The target is a bacterial DUF7734 domain-containing protein.

Target sequence: MNIGKQLEQYTLKNPQEVLLVTIAVDGEEEEISIFKGFSSSLTRSTPYDPDIPIIPETARVIKIDRLASPYHPLNPRYIQENLTLEEMQSLLIN

Starting antibody Fv, numbered sequentially along each chain: VH: EVQLVQSGAEVKKPGESLKISCKGSGYTFSDHWMGWVRQMPGKGLEWMGDIDPKFGDIYYSEKFKVQVTISADKSISTAYLQWSSLKASDTAMYYCARYSKVSGKLSIYWGQGTLVTVSS VL: DIVMTQTPLSLSVTPGQPASISCRSSQSLDKSNGDRTLHWYLQKPGQSPQLLIYEVSNRAEGVPDRFSGSGSGTDFTLKISRVEAEDVGVYYCMQTYNPHITFGQGTKVEIK

Backbone model:
Amino acid sequence: MNIGKQLEQYTLKNPQEVLLVTIAVDGEEEEISIFKGFSSSLTRSTPYDPDIPIIPETARVIKIDRLASPYHPLNPRYIQENLTLEEMQSLLIN
Amino acid sequence: EVQLVQSGAEVKKPGESLKISCKGSGYTFSDHWMGWVRQMPGKGLEWMGDIDPKFGDIYYSEKFKVQVTISADKSISTAYLQWSSLKASDTAMYYCARYSKVSGKLSIYWGQGTLVTVSS
Amino acid sequence: DIVMTQTPLSLSVTPGQPASISCRSSQSLDKSNGDRTLHWYLQKPGQSPQLLIYEVSNRAEGVPDRFSGSGSGTDFTLKISRVEAEDVGVYYCMQTYNPHITFGQGTKVEIK
């Protein structure tokens, strides 16, 4: 199961949380919001292409933030900030 | 280009209902919170509340919580502000505003405003 | 709700001269994680509000460098180093410390 799917599953099991995922793809940073099993790009100005996953397998995860739901851009409520992918995966196992 | 286009001016009588709209284009409507701001004639700006169109979460200002209903229809990229029974004191300009914060940079896009006049 | 108080409520400024607007909050806007939650808007006559300064001191895109913001805690200041005719309008501070967003009452800037 790829990392995008694992993170979506985490938010299905933890519907009170939102994950903000910062990734690097092709030299650009993207921010992805994951909530209740859905991923949305916060940085793209064009419609999502259904043939390309929102977090591609080639993406490098820069950081993951855990927030209390709902995510409000003017008042984010952080639980943990700046998790590495490895740190986040430890939470998935536990 | 992000654009927020609001419904036209309204002239109403006290006790009537009203639903005004804000249509977003140039972005994925459901991915961004939409807020509503009131400006009474000659007065400052008042935040009324906002909505996440994707999941339907709504925050209301305590002042406006029982006075208005905020909603959205993401299938037509439109947010709404609605009164069940207007009062003369509801006479004001109403703005919609879309919030976004990406890489720490806040941006807010405003609609052109909808003037609502409530008089006998 | 956090009350935002602006002073002065009105300024009449000779073109080319500086202007300064104060915004005071009823509680500290400092967040423990360092987030800055005070912003400035300009509403020019007949227009929708536009973002001027975000997070205390960052100019929004297209905003000239004669505008600057500063402050922390409960005390914040917007400065215009040399006022121009296009700067006429009402200036508002806005806090996003909590989800119950509030604005100051506005400062009207006019040219003498």

Every structure and binding effect we discuss is a computed prediction, untested by experiment.

## VH D50->L and S103->D

We begin with two mutations. VH D50, in CDR-H2, rests against target H72 and hydrogen-bonds to it, while VH S103, in CDR-H3, bonds to target E31 through both side chain and backbone.

Leucine and aspartate together are predicted to diminish binding sharply, so the starting design remains our parent. No reliable pose emerges. Losing the H72 bond or placing a negative charge beside E31 could each be responsible.

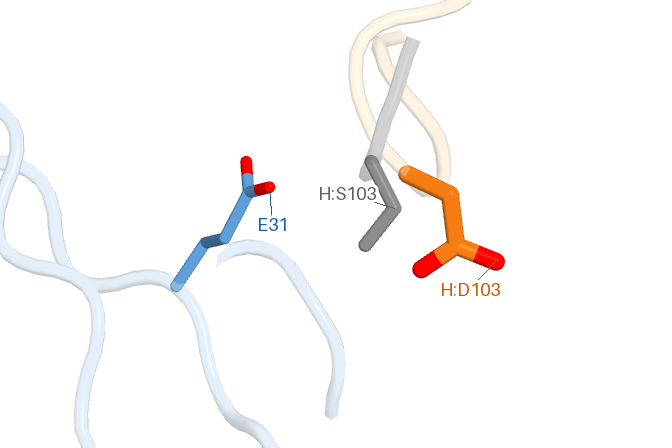
VH S103->D overlaid on the parent's pose near target E31, with the old side chain gray, the new one orange and the target blue. In every panel, a dashed line is a polar contact in that particular model; a bond that most other predictions lack is treated as absent in the text.

## VH S103->L

Now the same serine becomes leucine, giving up the hydroxyl that bonds to target E31.

This is predicted to boost binding greatly, and the variant becomes the parent. Leucine keeps the backbone bond to E31 and lies against target E29, E31 and T43. Its longer reach probably helps, since even glutamates offer carbon atoms to pack against. Elsewhere, target N75 trades its bond with VL K31 for bonds with the VL T96 and Y97 backbones.

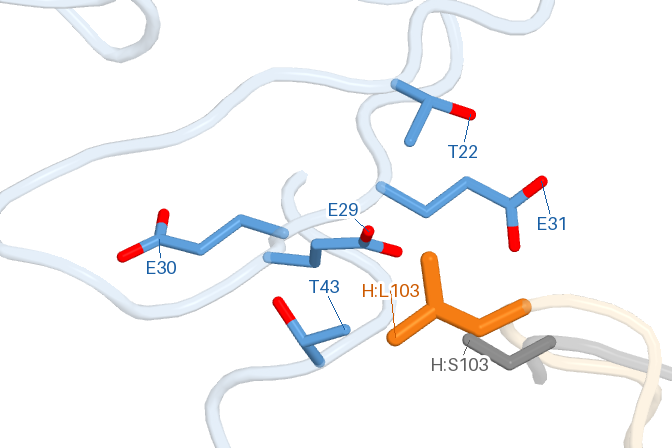
VH S103->L among target T22, E29, E30, E31 and T43.

## VH Y27->F

Next we remove the hydroxyl from VH Y27, a CDR-H1 residue with no lasting target contact.

Predicted binding hardly moves, and the parent stays. Phenylalanine likewise finds no steady partner.

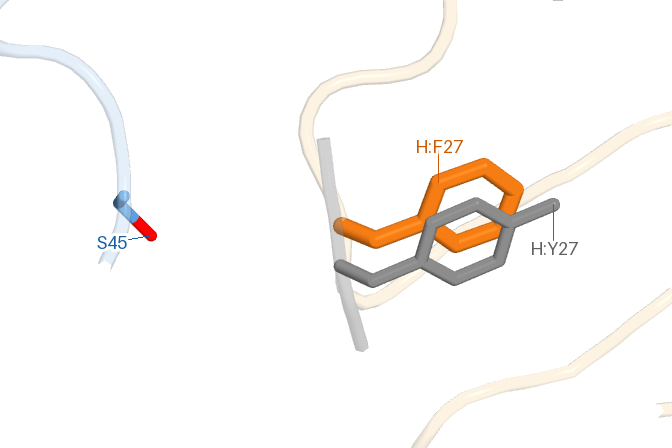
VH Y27->F with target S45.

## VH D31->N

Also in CDR-H1, VH D31 hydrogen-bonds to target S40. Asparagine keeps its shape but drops its charge.

The mutation is predicted to boost binding, and we carry it forward. Asparagine only brushes target S40, S41 and L42, while VL N33 gains a bond to target E81. A neutral amide may cost less to shield from water, but the local contacts do not explain the gain.

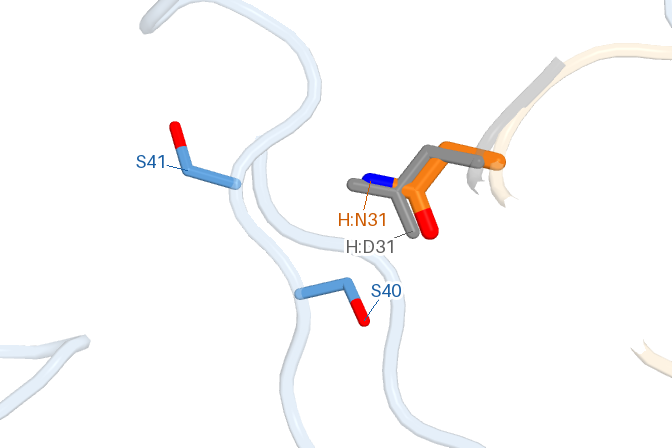
VH D31->N beside target S40 and S41.

## VH Y99->F and V102->H

Both positions lie in CDR-H3. VH Y99 sits against target H72 and L74, and VH V102 against target L42 and T43.

We keep the parent, because this pair is predicted to diminish binding severely. Phenylalanine retains only L74 and histidine only T43, and the VL bonds to target N75 and E81 are rearranged or lost. Poorer packing is a plausible cause, though we cannot apportion the blame.

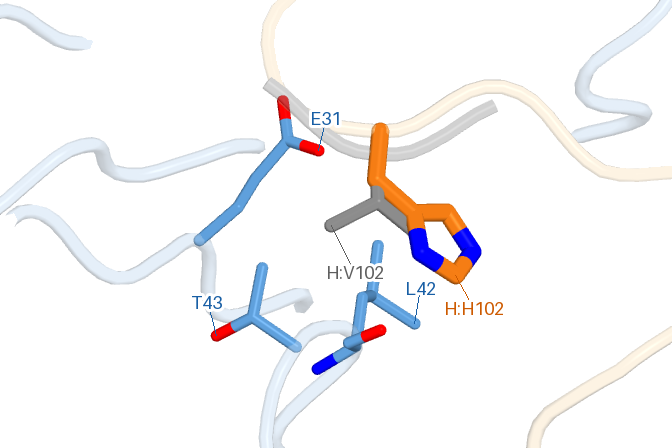
VH V102->H near target E31, L42 and T43.

## VH S107->T and VL P99->V

VH S107, in CDR-H3, has no persistent target contact, whereas VL P99, in CDR-L3, leans on target N75.

With threonine and valine, modeled binding is essentially unchanged, so neither is kept. Threonine stays unengaged, and valine just grazes N75.

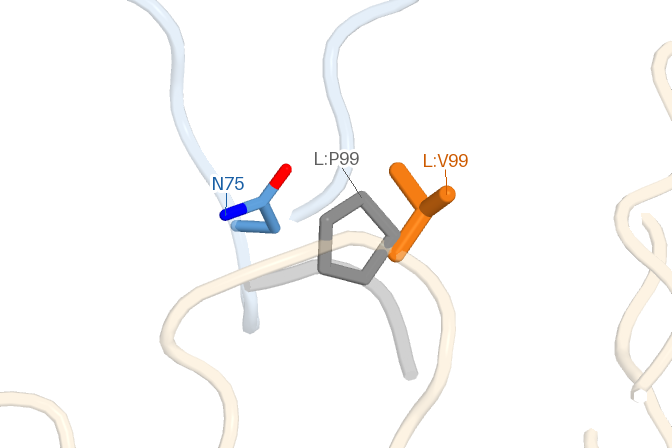
VL P99->V beside target N75.

## VH W33->H and V102->I

VH W33, in CDR-H1, spans target P70, Y71, H72 and P73 and hydrogen-bonds to the Y71 backbone. We shrink it while enlarging VH V102, which touches target L42 and T43.

The combination is predicted to diminish binding and is set aside. Histidine preserves the backbone bond but packs against only H72 and P73. Isoleucine loses T43, and VH D57 loses target P70. Reduced coverage at either site could account for the decline.

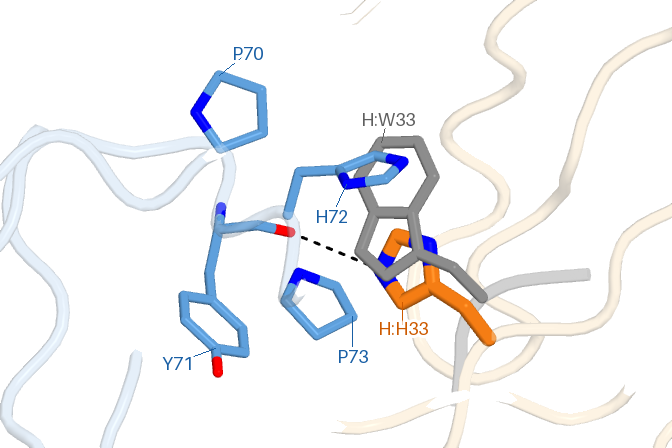
VH W33->H with target P70, Y71, H72 and P73.

## VH W33->I

What if only that tryptophan, stretched along target P70 through P73, changes, this time to isoleucine?

This too is predicted to diminish binding, so tryptophan stays. Isoleucine reaches H72 and P73 but cannot donate the bond to Y71, and VH D57 and Y59 also lose packing. Both replacements cover less of the loop, suggesting that the broad indole ring matters.

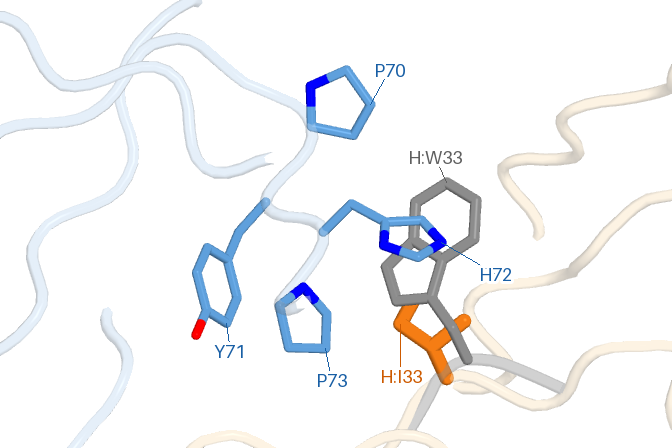
VH W33->I with target P70, Y71, H72 and P73.

## VH K101->W and VL N98->H

VH K101, in CDR-H3, lies against target P73, and VL N98, in CDR-L3, skims target N75.

A large drop in binding is predicted, and the parent stands. Yet tryptophan keeps P73 and adds a bond from its backbone to target Y71, while histidine still skims N75. These contacts leave the loss unexplained, reminding us that a busier interface need not be a better one.

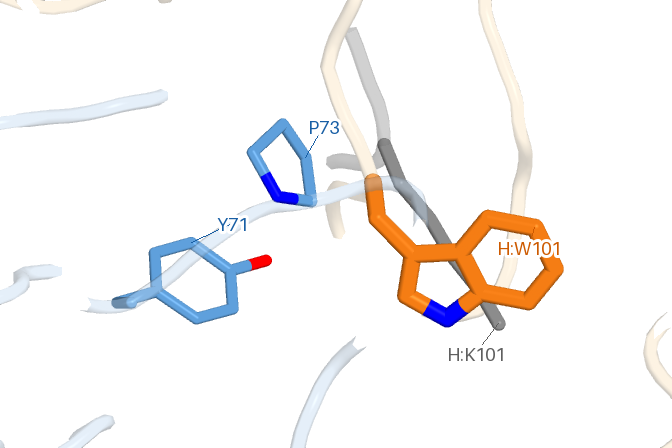
VH K101->W near target Y71 and P73.

## VL D35->I

In CDR-L1, VL D35 places its negative charge close to that of target E81. Isoleucine makes the position nonpolar.

Predicted binding comes out about level, and we leave this mutation behind. Isoleucine meets target Y78 and new bonds appear elsewhere, but VH W33 and D50 lose some packing, and VL T96 loses its bond to target N75. Gains and losses may cancel.

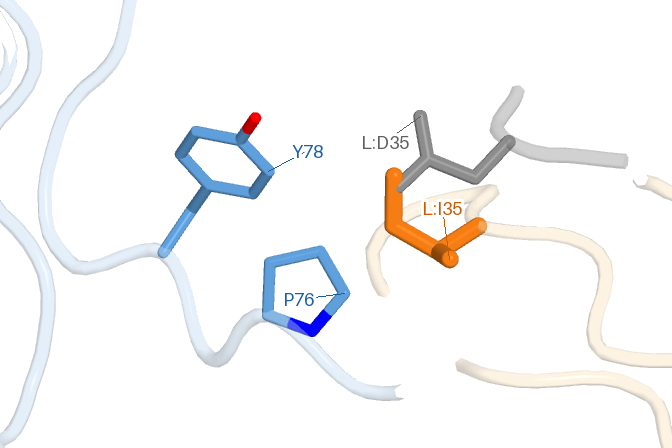
VL D35->I near target P76 and Y78.

## VL P99->V

We return to the CDR-L3 proline against target N75, now mutating it alone.

Again there is no appreciable predicted change, and the parent is retained. Valine packs against N75 here, so either small nonpolar residue seems adequate.

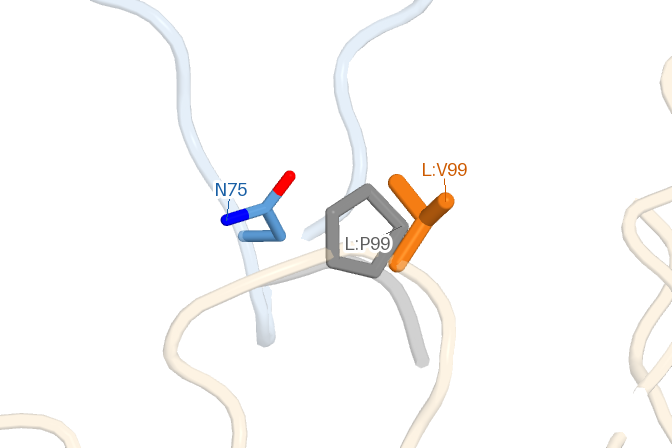
VL P99->V with target N75.

## VL D35->Q and I101->F

VL D35, near the like charge of target E81, now becomes glutamine. VL I101, in CDR-L3 and only glancing target L74, becomes phenylalanine.

Together they are predicted to boost binding, and both enter the parent. Glutamine bonds to the target P76 backbone and rests against P76 and Y78, while phenylalanine reaches target H72, L74 and N75. VH N31 gains a bond to the target S41 backbone, and VL N33 loses its bond to E81. Either mutation could drive the gain, though the earlier isoleucine at VL 35 suggests that removing the charge is not enough.

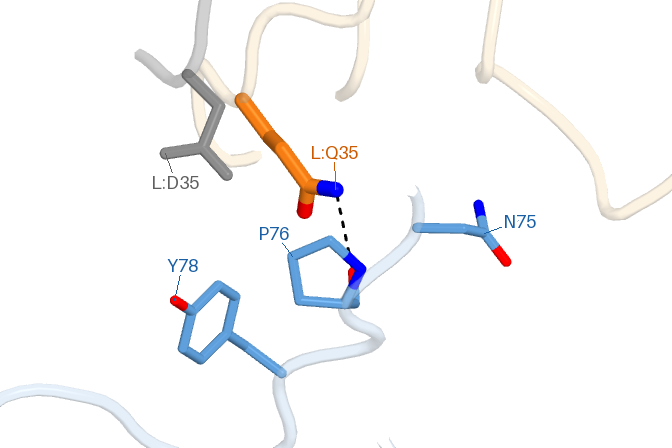
VL D35->Q among target N75, P76 and Y78.

## VH S100->G

VH S100, in CDR-H3, makes only faint contact with target P73. Glycine removes its side chain.

Binding is expected to stay much the same, so we keep serine. The faint contact persists, suggesting that the hydroxyl contributes little.

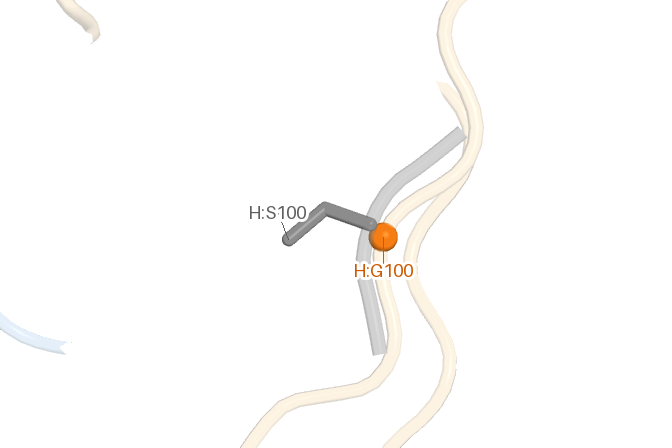
VH S100->G, with no target residue near enough to draw.

## VH L103->R

Here arginine replaces the CDR-H3 leucine lying against target E29, E31 and T43.

The two are about equal in predicted binding, and leucine remains. Arginine keeps the backbone bond to E31 and exchanges the packing for a bond to the E29 backbone, while VH V102 loses target L42. Apparently a long side chain can serve here through either packing or polar interactions.

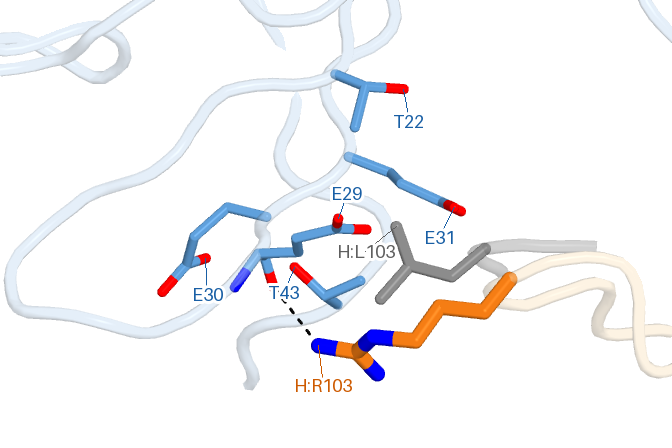
VH L103->R among target T22, E29, E30, E31 and T43.

## VH T28->Y

VH T28, in CDR-H1, lightly touches target S45, and tyrosine is considerably larger.

The swap leaves predicted binding about where it was, and we do not adopt it. Even the ring only brushes S45.

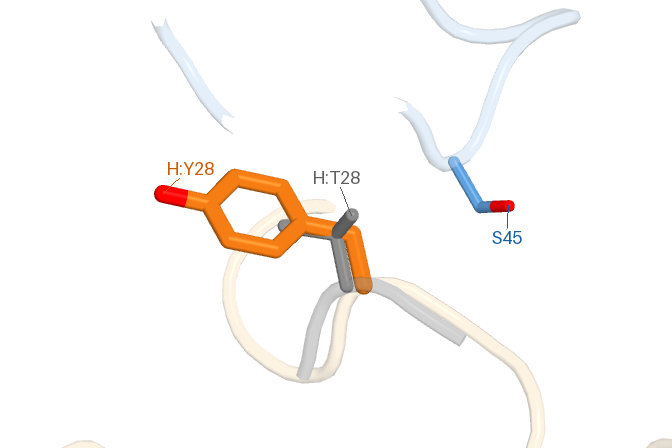
VH T28->Y near target S45.

## VH L106->I

VH L106, in CDR-H3, rests on target L74. Isoleucine moves the side chain's branch point.

This is predicted to be roughly neutral, so the parent holds. The L74 contact survives, and either shape seems to fit.

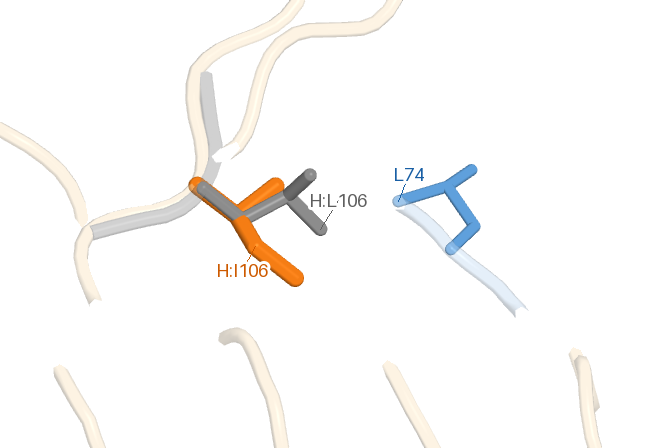
VH L106->I beside target L74.

## The resulting design

Our best design carries VH D31->N and S103->L with VL D35->Q and I101->F. Together, these are predicted to boost binding greatly over the start, with a confidently modeled interface.

Final sequence: VH: EVQLVQSGAEVKKPGESLKISCKGSGYTFSNHWMGWVRQMPGKGLEWMGDIDPKFGDIYYSEKFKVQVTISADKSISTAYLQWSSLKASDTAMYYCARYSKVLGKLSIYWGQGTLVTVSS VL: DIVMTQTPLSLSVTPGQPASISCRSSQSLDKSNGQRTLHWYLQKPGQSPQLLIYEVSNRAEGVPDRFSGSGSGTDFTLKISRVEAEDVGVYYCMQTYNPHFTFGQGTKVEIK

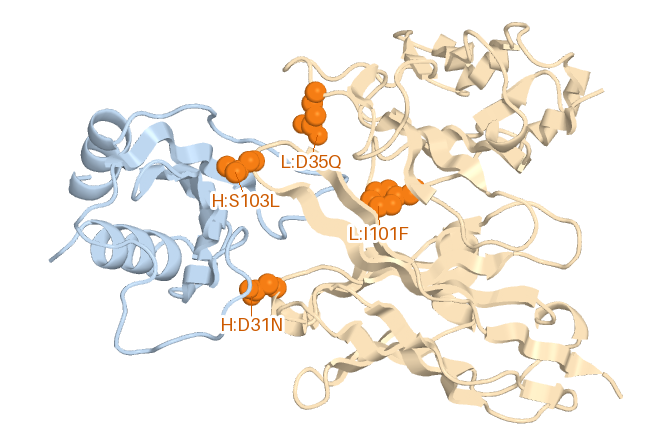
The whole final complex, with the target pale blue, the binder pale orange and side chains that differ from the start as orange spheres.

## What this target wants

The predictions favor broad coverage of the target loop from P70 to Y78. VH W33 supplies a wide aromatic face, VH D50 a hydrogen-bond partner for target H72, and VH Y59 and Y99 further rings. Target L74 sits among nonpolar groups, including VH L106, while the VL T96 and Y97 backbones engage target N75. An amide at VL 35 and an aromatic at VL 101 are favored as a pair.

Beyond that loop, they favor leucine or arginine over serine at VH 103, with the backbone bond to target E31 intact, and a neutral amide over an acid at VH 31, near target S40.

They argue against shrinking VH W33. They also disfavor VH D50->L with S103->D, VH Y99->F with V102->H, and VH K101->W with VL N98->H, although we know those mutations only in pairs. The substitutions tried at VH 27, 28, 100, 106 and 107 and at VL 99 offer little predicted benefit.